Student: The target is a YopX protein domain-containing protein, with this sequence: MMRTFEFRAWDKRKHTYRTADTLFDSVFITPRGKVRVLEDGDIDTDDLSDMIDIETYTGIRDSSEKKKKIFEGDIVHFKSEMISGLGIVKWNEKTGAWEIDDIRPRTKKRGHRIYPFYPEAAYRVDGNVHENPELLEAKK
The starting binder is a nanobody, numbered sequentially rather than by an antibody scheme: QVQLVESGGGLVQPGRSLRLSCAASGYTSGYLDMAWYRQAPGKQRELVASINYNDRTYYADSVKGRFTISRDNGKNTVYLQMNSLKPEDTAVYYCNVSGRDYWGQGTQVTVSS

The predicted pose of the binder on its target:
């Protein structure tokens, strides 16, 4: 049984995702986690891990009609019968789990909240932190 | 609504240090992708350092080992600690939220004897 492994690659210098996956243009990760780029058939031998943010597919699709894949760095909202949330999808290295880090304004009654992925909740991808920073702005 | 305020620049001698600060307001999350750029007269603005929502950092080769980007825990304030300054580091320094075309006045850093 093989887990689905997918990722997307945000290029910090170009301010865009590198989406090409061809014989001539691609992004790949070595077994030791080094990030390499293939451009015009040429492999850049430098480790580009600092320049490229690798964002892993969580293995979870949202509840939209398109069933969007939920990646690390996505901004998602969710609702279940008991709880709702809005936050950034992150990997927690201490627990080994995907979490949703709440971005809603804190109040005296509501501190910083972190949610697991609930099996029964409906999720919707609103965007991601790179392309949609406006989703992180305080509302008027 | 959204504002970025850079501070901490100045005139220093080569080999000395400066610490730049950038306060971002108008955001509710402390997990922005933030970066420092610099622009010397007659040159293009260049990326110096960045820190992403997971606190992963990037440094341009010209500053690696000398500059350190950091932020307060979950706050939208980032810092650039600049050690071992060289005349080539002379520029106006800007902070930026990644992917946004918001540029303020910046803060001048001048390194000369």
């Amino acid at each position: 049984m093989m887990r689905t492994f997918e990722f997307r690659a945000w290029d910090k210098r170009k301010h865009t995702y590198r989406t090409a996956d061809t014989l001539f243009d691609s992004v790949f990760i070595t077994p030791r986690g080094k990030v390499r780029v293939l451009e015009d058939g040429d492999i850049d031998t430098d480790d580009l891990s600092d320049m490229i943010d690798i964002e892993t597919y969580t293995g979870i699709r949202d509840s939209s009609e398109k069933k969007k894949k939920i990646f690390e760095g996505d901004i998602v909202h969710f609702k279940s019968e008991m709880i709702s949330g809005l936050g950034i999808v992150k990997w927690n290295e201490k627990t080994g789990a995907w979490e949703i880090d709440d971005i809603r304004p804190r109040t005296k009654k509501r501190g910083h909240r972190i949610y697991p992925f609930y099996p029964e909740a409906a999720y919707r991808v609103d965007g991601n932190v790179h392309e949609n920073p406006e989703l992180l702005e305080a509302k008027k | 609504q959204v504002q970025l305020v850079e501070s901490g620049g100045g005139l220093v001698q080569p080999g000395r240090s400066l610490r730049l600060s950038c306060a971002a307001s108008g955001y509710t999350s402390g997990y922005l992708d933030m970066a420092w750029y610099r622009q010397a007269p007659g040159k293009q603005r260049e990326l110096v350092a960045s820190i992403n929502y997971n606190d992963r950092t990037y440094y341009a080769d010209s500053v690696k080992g000398r500059f350190t980007i950091s932020r307060d825990n979950g706050k939208n304030t980032v810092y650039l600690q600049m050690n071992s300054l060289k005349p080539e580091d002379t520029a106006v320094y800007y902070c930026n939220v990644s992917g946004r075309d918001y540029w303020g006045q910046g803060t001048q850093v001048t390194v000369s004897s």
Where do they meet?

Tutor: All structures and binding outcomes here are predictions, not measurements. The binder's CDR1 lies along target I103, P105, H130 and L136 to A138. CDR2 meets target I88, V129 and acidic residues such as D53 and E72, while CDR3 reaches target P133 and E137. Each mutation is made on the reference, the best design so far.

Student: Binder S29, in CDR1, grazes target I103. What is the expected outcome of S29G?

Tutor: Binding is likely impaired relative to the reference. Glycine makes no steady contact. Binder Y31 gains contacts, but binder T28 loses its hold on target I103 and P105, perhaps because the loop becomes more flexible.

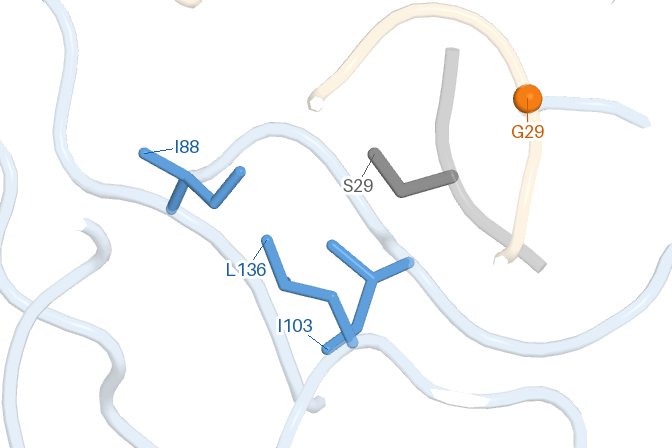
S29G near target I88, I103 and L136, with the old side chain gray, the new one orange and target residues blue. In every panel, a dashed line is a polar contact in that particular model; the text goes by what most predictions agree on, which may be fewer bonds.

Student: Binder M34, also in CDR1, has no steady target contact. Does M34V weaken or strengthen the grip?

Tutor: It is predicted to weaken it. Valine makes no steady contact either, so the interface doesn't explain this. Packing within the nanobody may suffer.

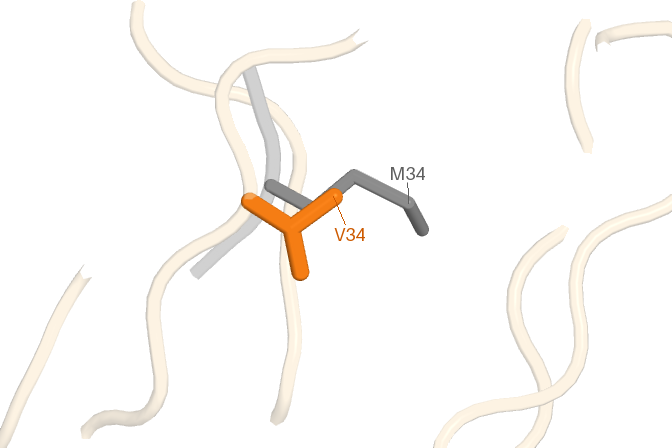
M34V, with no target residue close enough to draw.

Student: Binder Y53, in CDR2, rests against target G73, I88, V129 and H130. How would you categorise Y53W?

Tutor: As strongly affinity-enhancing in the prediction, and it becomes the reference. Tryptophan keeps target G73, I88 and V129, and exchanges H130 for E72 and K90. Binder Y31 gains contacts with target I88 and K90, though binder N54 loses its hydrogen bond to target E72. The larger ring probably covers this partly hydrophobic patch more fully.

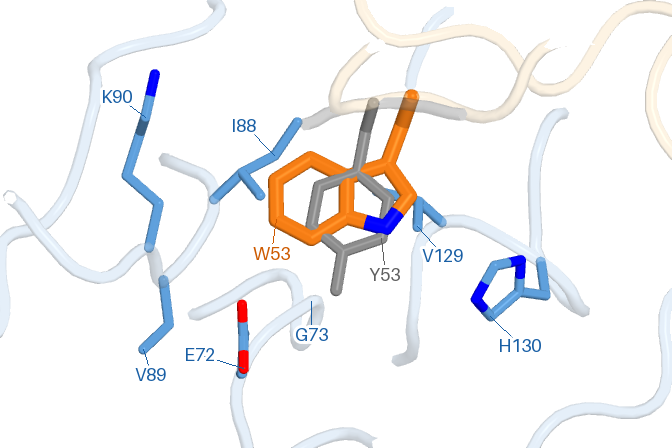
Y53W among target E72, G73, I88, K90, V129 and H130.

Student: Binder D33, in CDR1, packs against target H130 and hydrogen-bonds to it. What should I expect from D33N?

Tutor: Likely impaired binding compared with the reference. Asparagine still bonds to target H130 and adds a bond to the V129 backbone, but the packing against H130 goes. A charged carboxylate may suit that histidine better than a neutral amide.

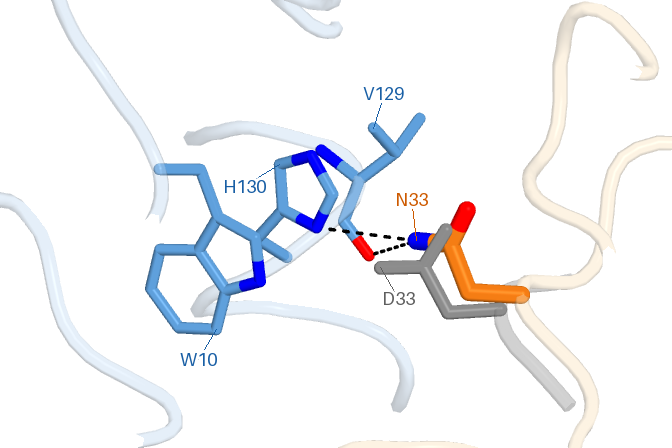
D33N beside target W10, V129 and H130.

Student: Binder G99, in CDR3, only brushes target H15. What does G99N do to the grip?

Tutor: The model has it weakening. Asparagine does pack against target H15, but that contact may not repay the cost of crowding the loop or losing glycine's backbone freedom.

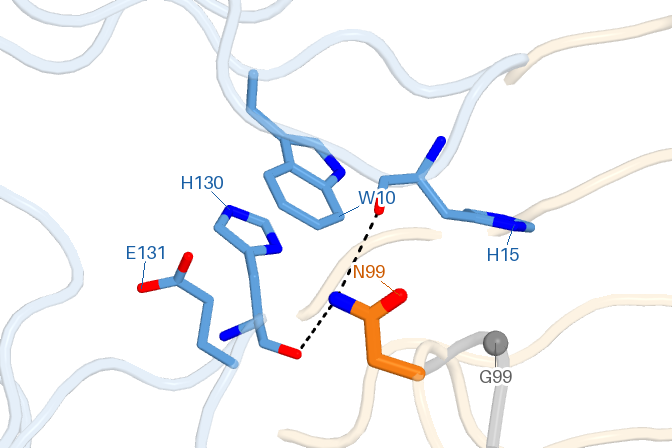
G99N near target W10, H15, H130 and E131.

Student: Binder G26, in CDR1, shares a backbone hydrogen bond with target A138. Which category does G26M fall into?

Tutor: It is predicted to be strongly affinity-reducing. No reliable bound arrangement emerges, so there are no new contacts to read. That bond may depend on a backbone shape that glycine adopts most easily.

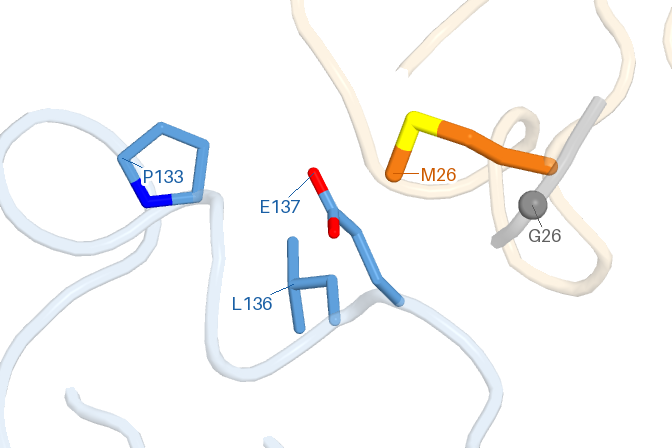
G26M near target P133, L136 and E137.

Student: Binder T28, in CDR1, packs against target P105 and A138, and bonds to the L136 backbone through both its side chain and its backbone. What is the outlook for T28D?

Tutor: Binding is likely far poorer than the reference's. Of those contacts, only the bond between backbones survives. Binder Y31 also loses its bond to target K90, and binder R100 its salt bridge to target E137. Aspartate lacks threonine's methyl group and its hydroxyl donor, and both probably matter here.

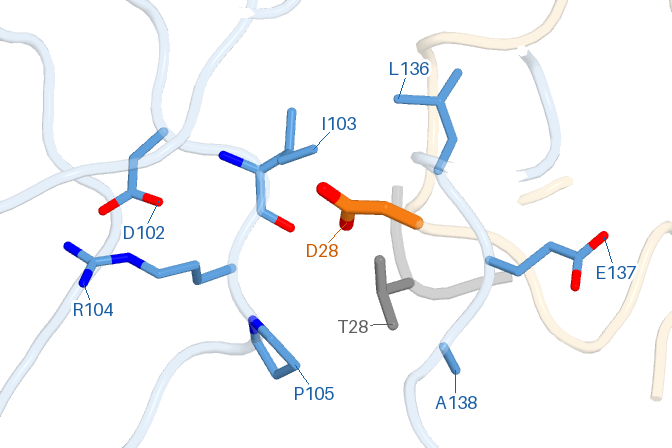
T28D among target I103, P105, L136, E137 and A138.

Student: Binder S29 sits against target I103 in the current reference. Does S29F tighten or loosen the grip?

Tutor: It is expected to loosen it greatly, and the model finds no convincing placement. The ring may be too bulky. Since glycine also fares worse, a small side chain seems to fit best.

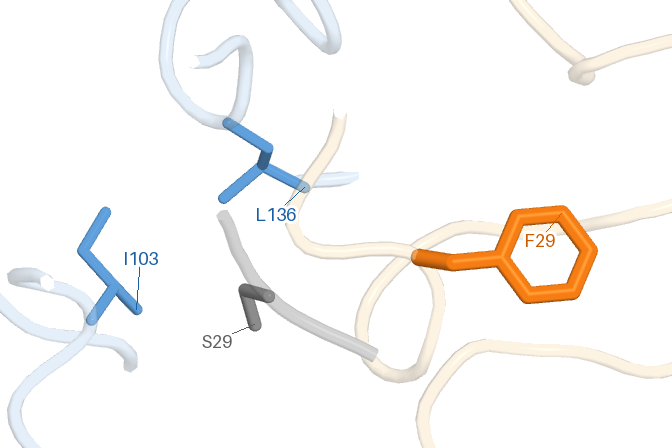
S29F laid onto the earlier design's pose, near target I103 and L136.

Student: Back at binder G99, with its light touch on target H15, how would you class G99I?

Tutor: As sharply affinity-reducing in the model, with no trustworthy pose. Both polar and hydrophobic replacements lose, which suggests this spot needs glycine's small size or flexibility.

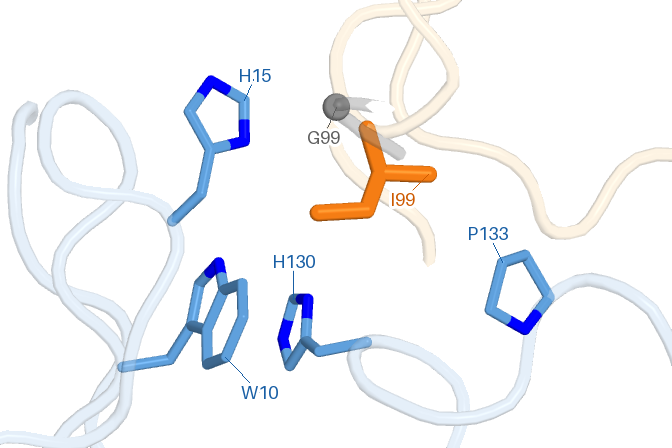
G99I near target W10, H15, H130 and P133.

Student: Binder R56, in CDR2, makes only glancing contact with target K12, D53 and I54. What is the forecast for R56S?

Tutor: Binding is likely improved, and this design is the new reference. Serine hydrogen-bonds to target K12 and D53, although binder Y58 loses contact with target D50. A short hydroxyl plausibly fits between the two charges, whereas arginine brings its own positive charge near the lysine.

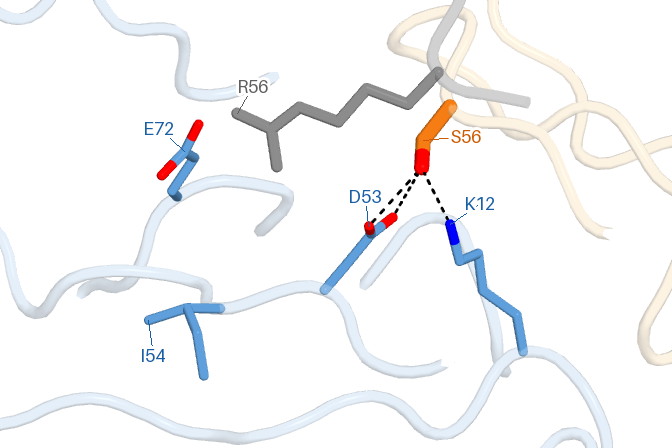
R56S beside target K12, D53, I54 and E72.

Student: Binder Y27, in CDR1, lies against target L136 and E137. Is the grip stronger or weaker with Y27V?

Tutor: Weaker, by prediction. Valine only skims target L136 to A138, and binder D33 stops packing against target H130. Valine is probably too short to replace the ring's broad surface.

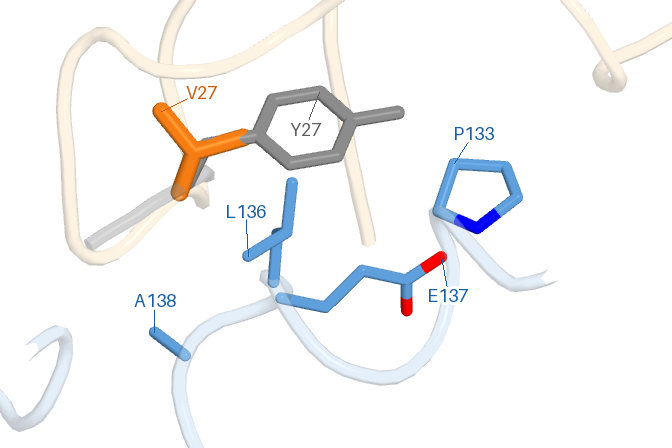
Y27V near target P133, L136, E137 and A138.

Student: Binder S98, in CDR3, lightly touches target W10, H15, H130 and P133. Where does S98T belong?

Tutor: It is computed to be about affinity-neutral, so the reference keeps serine. Threonine packs against target H15, as does binder L47 now. The extra methyl seems tolerated without adding much.

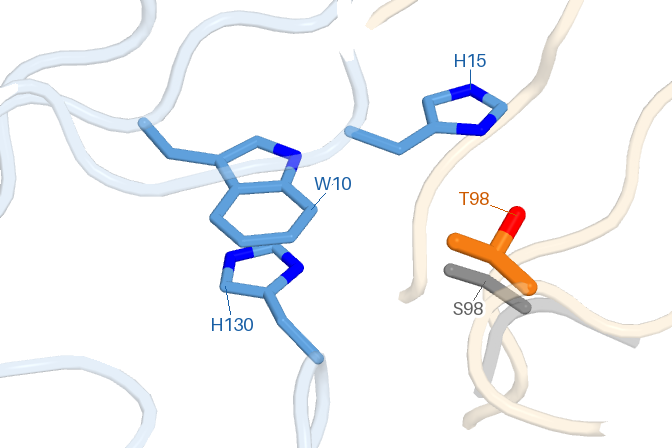
S98T near target W10, H15 and H130.

Student: Binder D33 still bonds to and packs against target H130. What is expected of D33S?

Tutor: Binding is likely much worse than the reference's. Serine hardly reaches the histidine, and the hydrogen bond disappears. Asparagine keeps that bond and loses less, so both reach and charge appear to count.

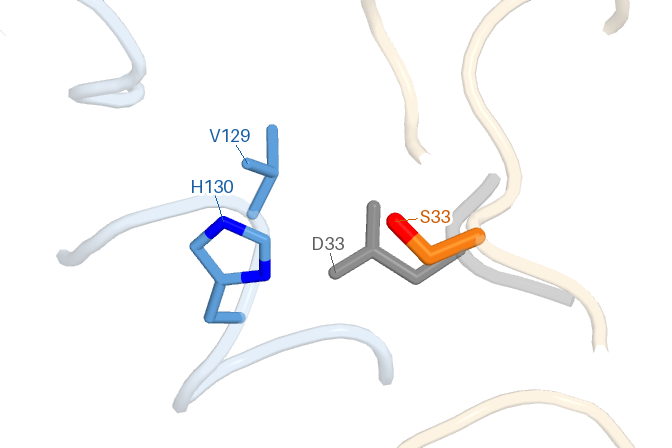
D33S beside target V129 and H130.

Student: Binder W53 covers target E72, G73, I88, K90 and V129. How does the grip respond to W53Y?

Tutor: It is predicted to weaken greatly, with no dependable pose. This design differs from the start only by R56S, so that mutation apparently cannot compensate for losing the larger ring.

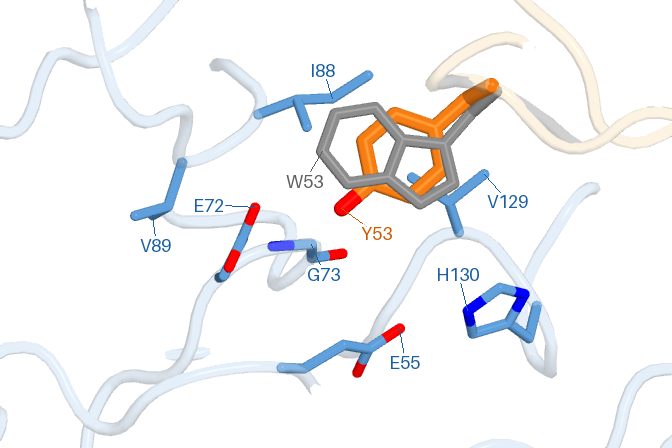
W53Y laid onto the earlier design's pose, among target E72, G73, I88, V129 and H130.

Student: Binder R100, in CDR3, packs against target P133 and forms a salt bridge with E137. How would you categorise R100S?

Tutor: As affinity-enhancing in the prediction, so it becomes the reference. Serine only grazes target P133, but binder Y102 now hydrogen-bonds to target E137. Removing the long arginine may let tyrosine take over that partner, and an exposed salt bridge can be worth little.

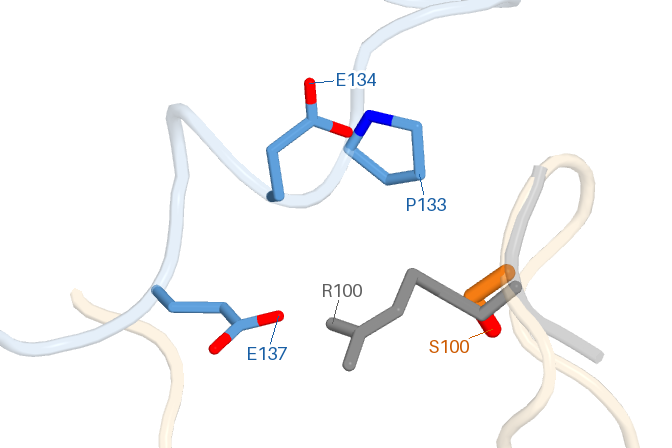
R100S near target P133, E134 and E137.

Student: Which design is best overall?

Tutor: The one carrying Y53W, R56S and R100S. It has a confidently modelled interface and is predicted to bind far better than the start: QVQLVESGGGLVQPGRSLRLSCAASGYTSGYLDMAWYRQAPGKQRELVASINWNDSTYYADSVKGRFTISRDNGKNTVYLQMNSLKPEDTAVYYCNVSGSDYWGQGTQVTVSS

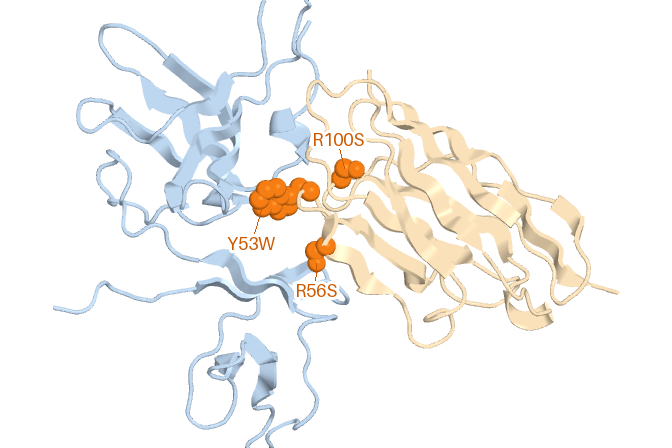
The final complex, with the target pale blue, the binder pale orange and the side chains that differ from the start as orange spheres.

Student: So what does this target want from a binder?

Tutor: The predictions favor tryptophan at binder position 53, over target I88 and V129, and aspartate at binder 33, facing target H130. Along target I103, P105 and L136 to A138, they favor a CDR1 with glycine at 26, an aromatic ring at 27, threonine at 28 and serine at 29. Serine is preferred to arginine at binder 56, beside target K12 and D53, and at binder 100, where it leaves target E137 to binder Y102. Binder M34 and G99 are best kept, while 98 accepts serine or threonine. The changes to avoid are added bulk at binder 26, 29 or 99, an acid at 28, and smaller side chains at 27, 29, 33 or 53.